# Side-chain preferences of a minibinder against a Streptomyces acyl carrier protein

An exposed leucine, flanked by acidic residues, stands at the centre of the site considered here on an acyl carrier protein from Streptomyces. The binder is a helical miniprotein of 71 residues. All structures and binding effects described below are computed, and none has been measured.

Target sequence: MNSNLIRILHTGLNVTQESLQPDATLADLGFDSLALVELSMLLKEQAQIDISDTDLHQAGTLGAINGLVEQKLAEQ

Starting design: SVEEFRQVRAVFDPAFAEIAADEDATLAEAEARGREFLDGFIERHPELGPLAEKVRRVKWDDIKAERARRQ

The predicted pose of the binder on its target:
Amino acid sequence: MNSNLIRILHTGLNVTQESLQPDATLADLGFDSLALVELSMLLKEQAQIDISDTDLHQAGTLGAINGLVEQKLAEQ
Amino acid sequence: SVEEFRQVRAVFDPAFAEIAADEDATLAEAEARGREFLDGFIERHPELGPLAEKVRRVKWDDIKAERARRQ
Repeated sequence: MNSNLIRILHTGLNVTQESLQPDATLADLGFDSLALVELSMLLKEQAQIDISDTDLHQAGTLGAINGLVEQKLAEQ
Repeated sequence: SVEEFRQVRAVFDPAFAEIAADEDATLAEAEARGREFLDGFIERHPELGPLAEKVRRVKWDDIKAERARRQ
């Protein structure tokens, strides 16, 4: 998985290393709807990756979120 | 900023938890309480108004979704 995404989850949102599995759901990560807003803001501020909280919610799992991150990076 | 977002969230999370916990309130009553809380917050912190409205909207949508699941 993308290293900036992992760092942001671990240090920015306090997700444990053990929870960082590709099939982890948003609920498995302990995320409410505002945590997705925060993740969107952290991705923009710290990694210059524009992904909306709506798209993060629709992705549903960490692996799908990582796919969005990699897609956005490829478009840069 | 993320720091401002966290500041707003620290205030709004407990307030909206109380609103959500009032199972006897109608949706209209719960919405009015949430907007009243927002208006009071904006009066004290007008520069955070747009961010506070985003946080209110997300919390309100969560309340609506939870009530829909219980019906």

That leucine is the target's Leu34. It forms a nonpolar surface with Val37, Met41 and Leu42, bordered by Asp32, Ser33, Glu38, Glu45 and Asp53. The binder meets this surface with Val2, Phe5, Arg6 and Arg9 from helix 1, and Lys54, Val55, Val58, Lys59 and Asp62 from helix 3. Each step mutates the current lead, meaning the best design so far, and is compared with it.

## 1. F5L+R9D

The F5L+R9D variant is predicted to associate far less readily than the starting design. In helix 1, Leu5 keeps the phenylalanine's contacts with target Leu34, Val37, Glu38 and Met41, but Asp9 loses the arginine's salt bridge to target Asp32. Binder Arg57 also replaces Lys54 as the partner of target Asp53. An acid near an acidic patch is plausibly costly, although the two mutations cannot be separated here. Neither is kept.

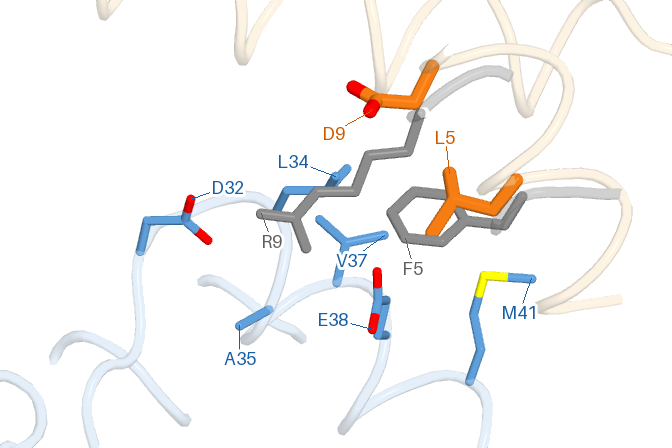
F5L+R9D beside target Asp32, Leu34, Val37, Glu38 and Met41, with old side chains gray, new ones orange and target residues blue. Dashes in these pictures mark polar contacts in a single prediction; the discussion ignores those that don't recur across predictions.

## 2. D62T

If we introduce D62T, we can expect looser binding. Asp62, in helix 3, hydrogen-bonds to target Ser33, whereas threonine finds no lasting partner. The carboxylate probably reaches the serine better, and it is retained.

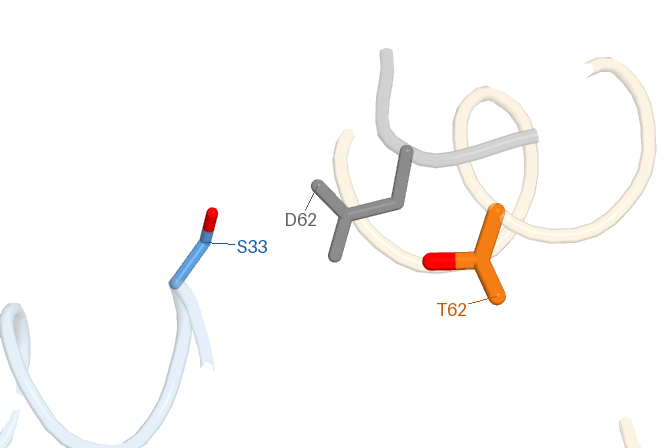
D62T beside target Ser33.

## 3. R9I

R9I is predicted to strongly disfavor complex formation. Isoleucine still rests against target Leu34 but cannot pair with Asp32, and binder Val55, Lys59 and Asp62 lose their contacts too. Nonpolar contact alone appears insufficient at position 9, so the arginine stays.

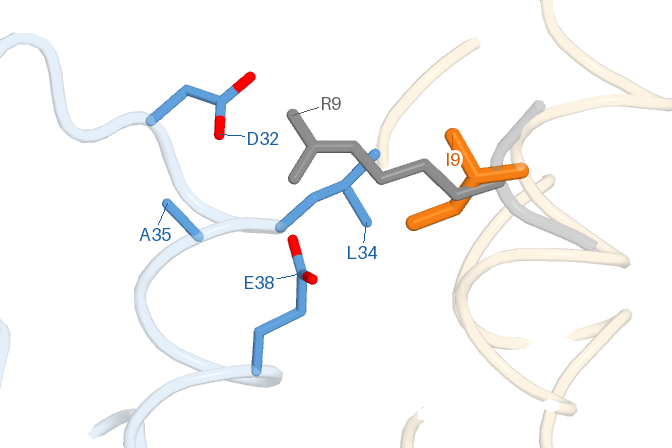
R9I among target Asp32, Leu34 and Glu38.

## 4. V2A+K59V

The binder is changed by V2A+K59V, and the computed consequence is impaired binding. Ala2 keeps the backbone hydrogen bond to target Glu45 and the contact with Leu42, but no longer packs against Met41 or Glu45. In helix 3, Val59 touches target Leu34 as the lysine did. Thinner packing at position 2 is a plausible cause, though it is not isolated, and both mutations are dropped.

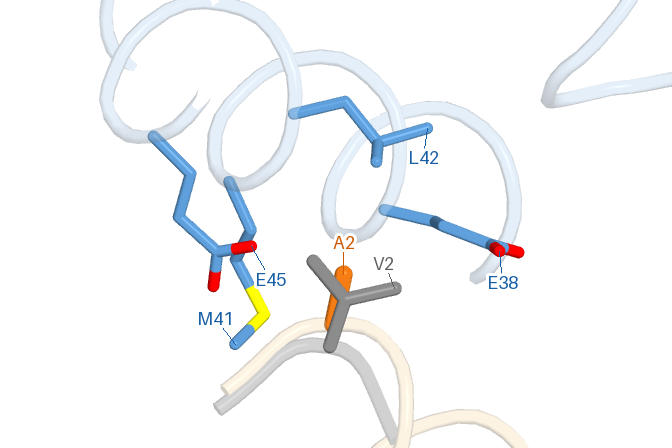
V2A near target Met41, Leu42 and Glu45.

## 5. R9Y+V58E

For R9Y+V58E, the prediction is much poorer binding. The variant cannot be placed reliably on the target, so its contacts are unknown. It removes the charge that paired with target Asp32 and puts an acid where valine lay against Ser33 and Leu34, and either change could be harmful. The current lead is unchanged.

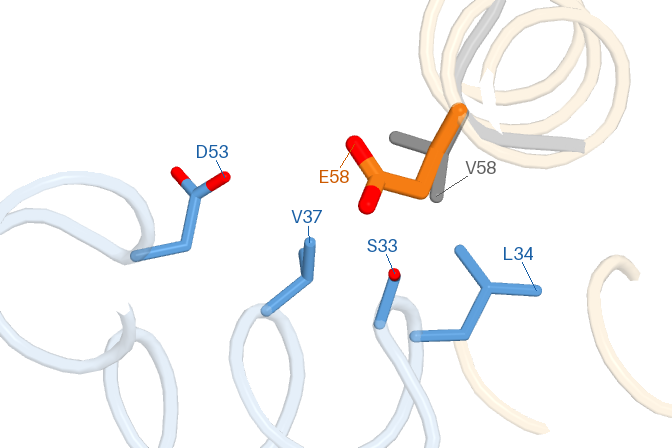
V58E, with the variant laid onto the earlier design's pose, near target Ser33, Leu34, Val37 and Asp53.

## 6. K54Y

What K54Y produces in the model is weaker binding. Lys54, in helix 3, lies against target Val37 and forms a salt bridge with Asp53, while tyrosine only grazes Val37. Elsewhere, binder Lys59 pairs with target Asp32, but binder Asp62 comes close to that same acid and Val2 loses its backbone hydrogen bond. The missing bridge to Asp53 probably contributes, and Lys54 is retained.

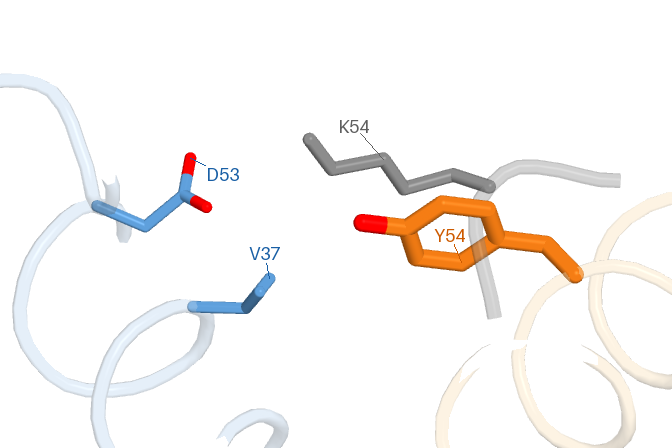
K54Y beside target Val37 and Asp53.

## 7. E3R+V55I

The E3R+V55I variant is predicted to associate more readily than the current lead. Position 3, in helix 1, has no persistent target contact before or after. Ile55, in helix 3, meets target Leu34 as valine did. Its extra carbon may improve the fit, and Arg3 may make the binder's overall charge better suited to an acidic target, but neither effect is isolated. Both mutations are carried forward.

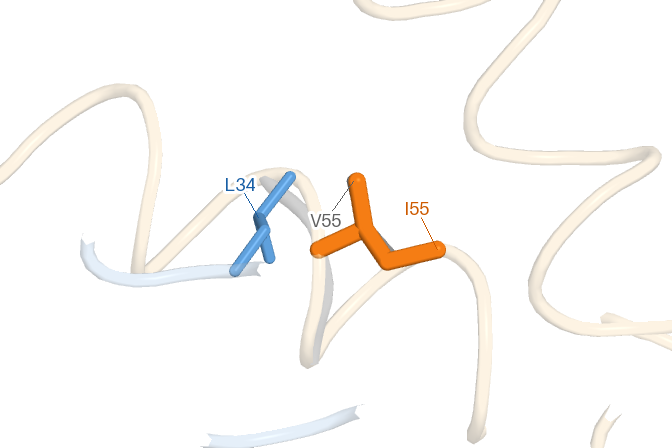
V55I against target Leu34.

## 8. D13K+F37H

With D13K+F37H introduced, we can expect tighter binding. In helix 1, Asp13 only brushes target Leu34, whereas Lys13 packs against it. Binder position 37, in helix 2, makes no stable target contact with either side chain. Binder Arg9 loses its bridge to target Asp32, so that particular pairing seems dispensable here. Reversing a negative charge near the acidic rim may explain the gain, although His37 could contribute indirectly. This variant becomes the current lead.

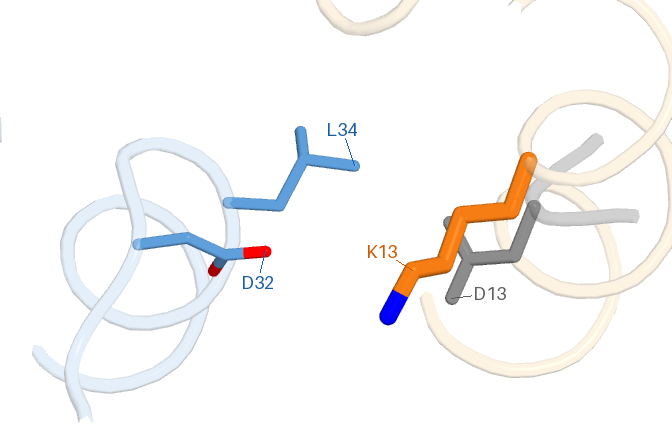
D13K near target Asp32 and Leu34.

## 9. V58F

V58F is expected to disfavor complex formation markedly. Phenylalanine keeps the valine's contacts with target Ser33 and Leu34 and adds Val37, but binder Lys59 leaves Leu34 and Asp62 loses its hydrogen bond to Ser33. The ring may be too bulky for this stretch of helix 3 to seat closely. Val58 stays.

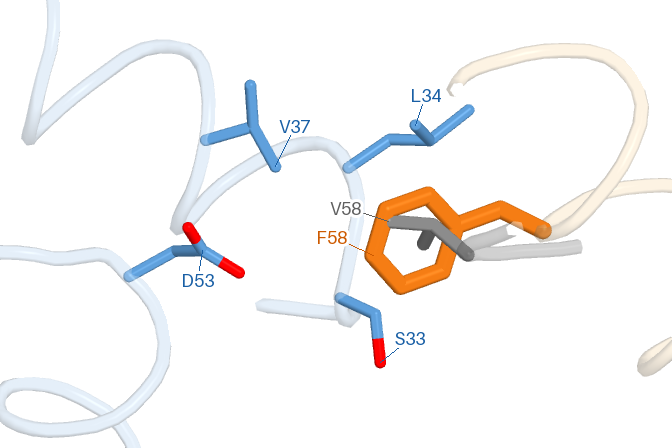
V58F among target Ser33, Leu34, Val37 and Asp53.

## 10. F5W+K54R

Changing the binder by F5W+K54R brings a large predicted impairment. Trp5 touches the same target residues as phenylalanine, and Arg54 keeps the bridge to target Asp53 while losing contact with Val37. These modest differences do not readily explain so large an effect, though the bigger indole may fit poorly. Neither mutation is kept.

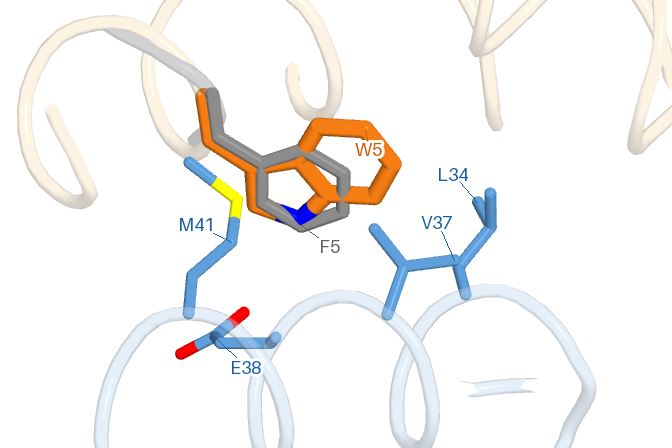
F5W against target Leu34, Val37, Glu38 and Met41.

## 11. F5M

The computed verdict on F5M is much poorer binding. Methionine holds on to target Glu38 and Met41 but gives up Leu34 and Val37, and binder Val2 shifts its packing from target Glu45 to Glu38. This single mutation suggests that the flat phenyl ring spans the nonpolar surface in a way a flexible chain cannot. Phe5 is retained.

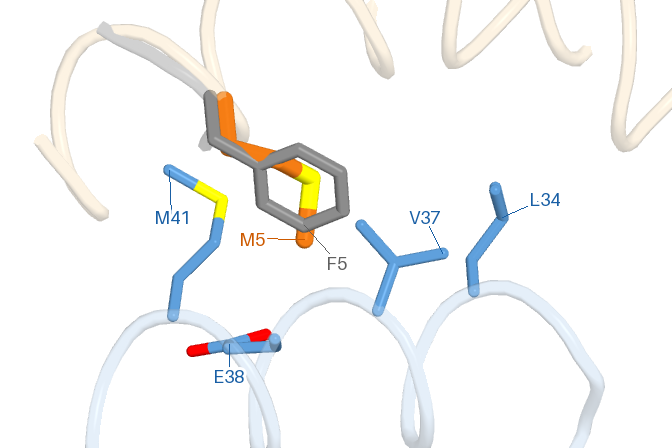
F5M beside target Leu34, Val37, Glu38 and Met41.

## 12. V2R

V2R produces weaker predicted binding. Arginine keeps contact with target Leu42, hydrogen-bonds to the backbone of Gly12 and bridges to Glu38, but abandons the valine's contacts with Met41 and Glu45. Binder Arg6 stops packing against target Glu38, and Lys54 against Val37. The new arginine may compete for partners that Arg6 already serves, and it is not kept.

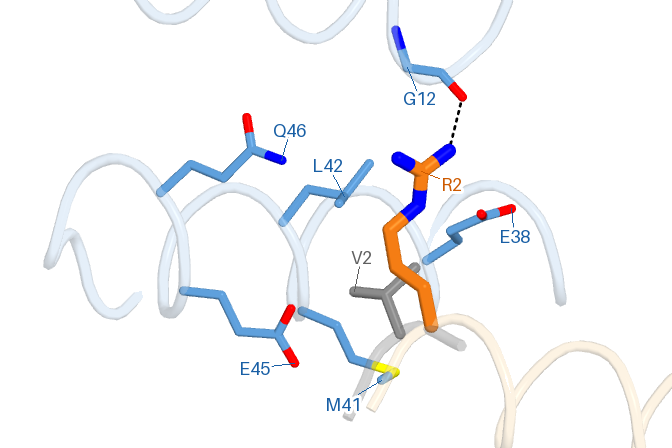
V2R among target Gly12, Glu38, Met41, Leu42 and Glu45.

## 13. F5Y+K54R

The F5Y+K54R variant is modelled as associating far less readily than the current lead. Tyr5 preserves the ring's contacts and adds a hydrogen bond to the backbone of target Leu34. Arg54 again pairs with target Asp53 without touching Val37, and binder Arg6 loses its packing against Glu38. Burying a hydroxyl may cost more than the new bond returns, but K54R, shared with step 10, could also be responsible. Both are dropped.

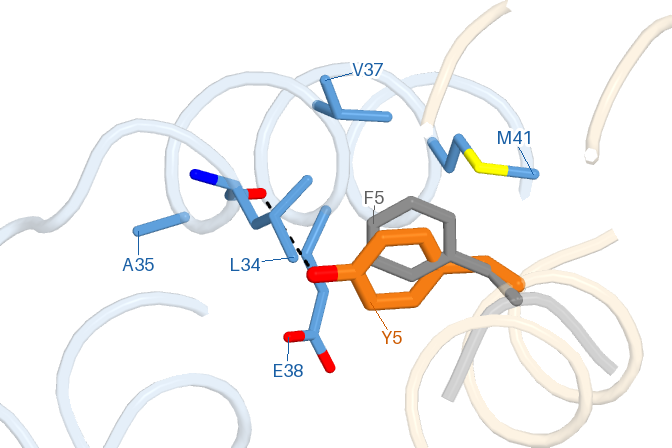
F5Y against target Leu34, Val37, Glu38 and Met41.

## 14. R9N+K13Y

If we introduce R9N+K13Y, we can expect much looser binding. In the current lead, Arg9 bridges to target Glu38, and both it and Lys13 lie against Leu34. Asn9 hardly reaches the leucine, and Tyr13 makes no sustained contact. Helix 1 thus loses both positive charge and packing, which probably accounts for the result. The basic residues stay.

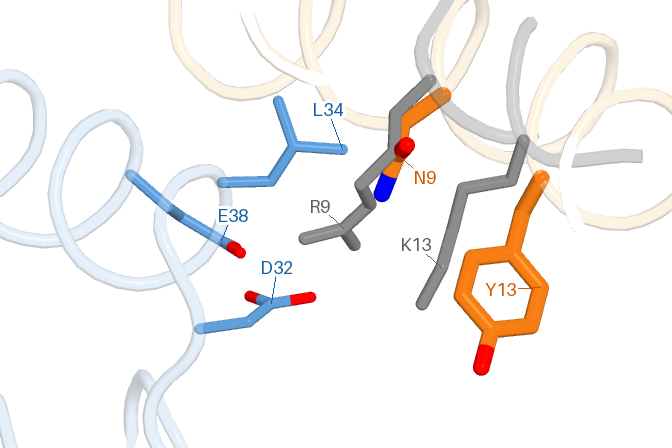
R9N+K13Y near target Asp32, Leu34 and Glu38.

## 15. R9F+D62Q

R9F+D62Q is predicted to weigh heavily against complex formation. Phe9 covers target Leu34 but forfeits the bridge to Glu38, while Gln62 hydrogen-bonds to target Asp32 in place of Ser33. Steps 2 and 3 suggest that both positions are sensitive, so either mutation may contribute. Neither is carried forward.

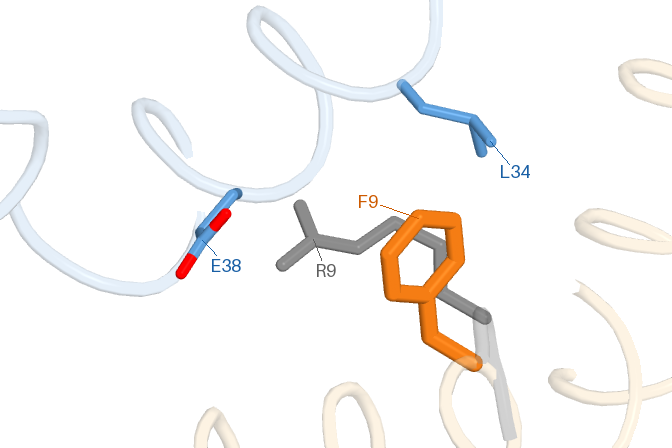
R9F beside target Leu34 and Glu38.

## 16. K59L

The binder is changed by K59L, and the computed consequence is enhanced binding. Both side chains reach from helix 3 to target Leu34, and the only contact change is that binder Arg6 stops packing against target Glu38. The contacts alone therefore do not explain the gain, though leucine plausibly offers Leu34 a better nonpolar partner. The mutation joins the current lead.

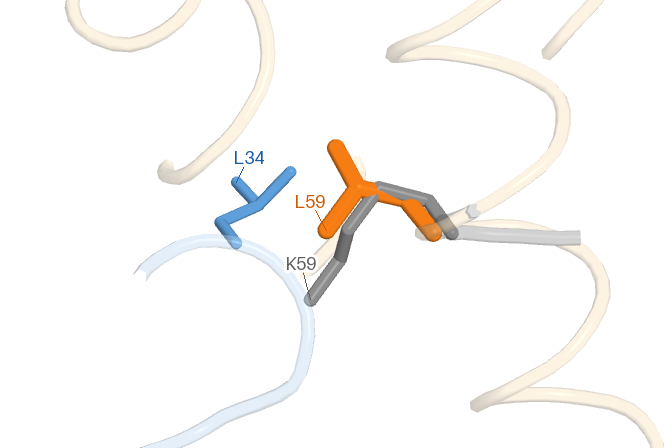
K59L against target Leu34.

## 17. S1I

For S1I, the prediction is much poorer binding. Ser1, just ahead of helix 1, only skims target Met41 and Glu45. Isoleucine packs against Met41 and makes a backbone hydrogen bond to Glu45, while binder Val2 loses its own. That exchange may displace the start of the helix, although it hardly accounts for the size of the loss. Ser1 stays.

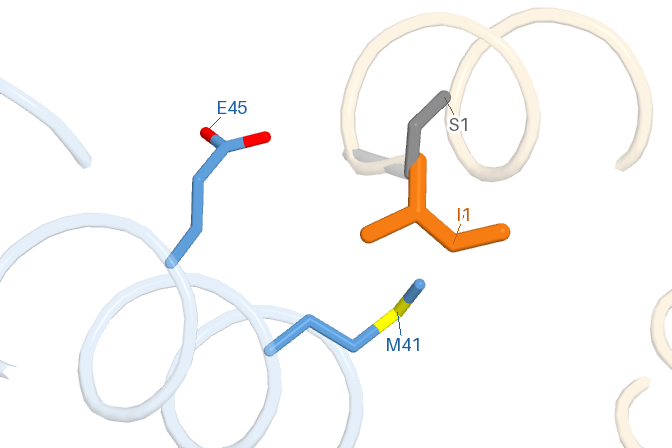
S1I near target Met41 and Glu45.

## 18. V2R+R9M

What V2R+R9M produces in the model is far weaker binding. Arg2 again trades target Met41 and Glu45 for Gly12 and Glu38, and binder Arg6 loses its hydrogen bond to Gly12. Met9 retains contact with target Leu34 but cannot bridge to Glu38. A charge at position 2 apparently does not substitute for one at position 9, and both mutations are discarded.

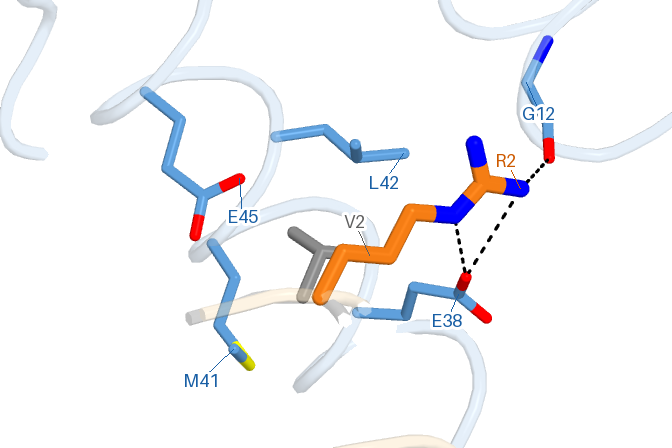
V2R beside target Gly12, Glu38, Met41, Leu42 and Glu45.

## 19. S1Y+F5R

The S1Y+F5R variant is predicted to associate far less readily than the current lead. No dependable bound arrangement emerges, so any explanation is tentative. Arginine would bring a charge to the largely nonpolar surface that Phe5 covers, and tyrosine would add bulk where serine makes only light contact. Neither is kept.

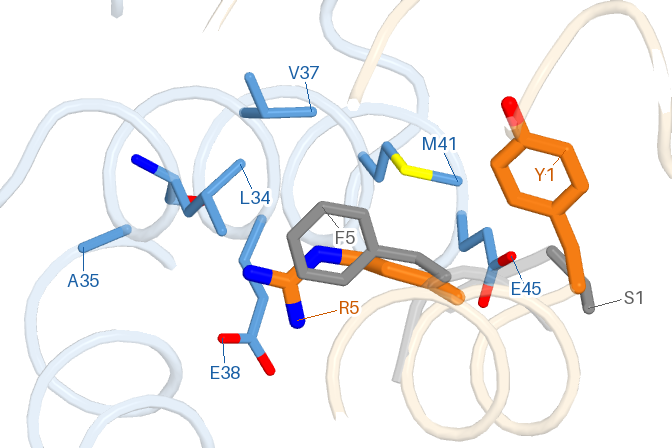
S1Y+F5R, with the variant laid onto the earlier design's pose, near target Leu34, Val37, Glu38, Met41 and Glu45.

## What the target asks of a binder

The best design is that of step 16, carrying E3R+D13K+F37H+V55I+K59L. It is predicted to bind far better than the starting design, and its interface is modelled with confidence.

Final design: SVREFRQVRAVFKPAFAEIAADEDATLAEAEARGREHLDGFIERHPELGPLAEKIRRVLWDDIKAERARRQ

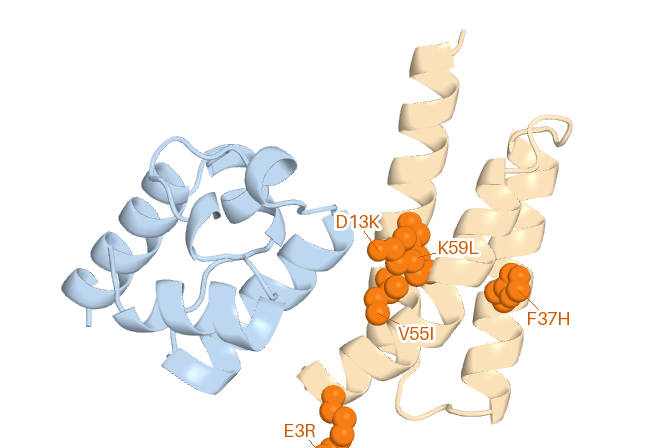
The final complex, with the target pale blue, the binder pale orange and the side chains that differ from the start as orange spheres.

The predictions favor a closely fitted nonpolar core. Binder Phe5 spans target Leu34, Val37, Glu38 and Met41, while the aliphatic Ile55, Val58 and Leu59 gather around Leu34. At the amino terminus, they favor a small Ser1 followed by Val2, which covers target Met41 and Leu42 and makes a backbone hydrogen bond to Glu45.

Around this core, they favor long basic side chains facing the target's acids. In the final model, binder Arg6 and Arg9 pair with Glu38, Lys13 with Asp32, and Lys54 with Asp53. Hydrogen bonds from Arg6 to the backbone of target Gly12, and from Asp62 to target Ser33, complete the rim.

The predictions argue against removing the charge at binder positions 9, 54 or 62, adding bulk at 1 or 58, and placing arginine at 2. Every variant lacking Phe5 also fares much worse, although only methionine is tested alone. An added contact is no assurance of better predicted binding, particularly when it displaces one that a neighboring residue already makes.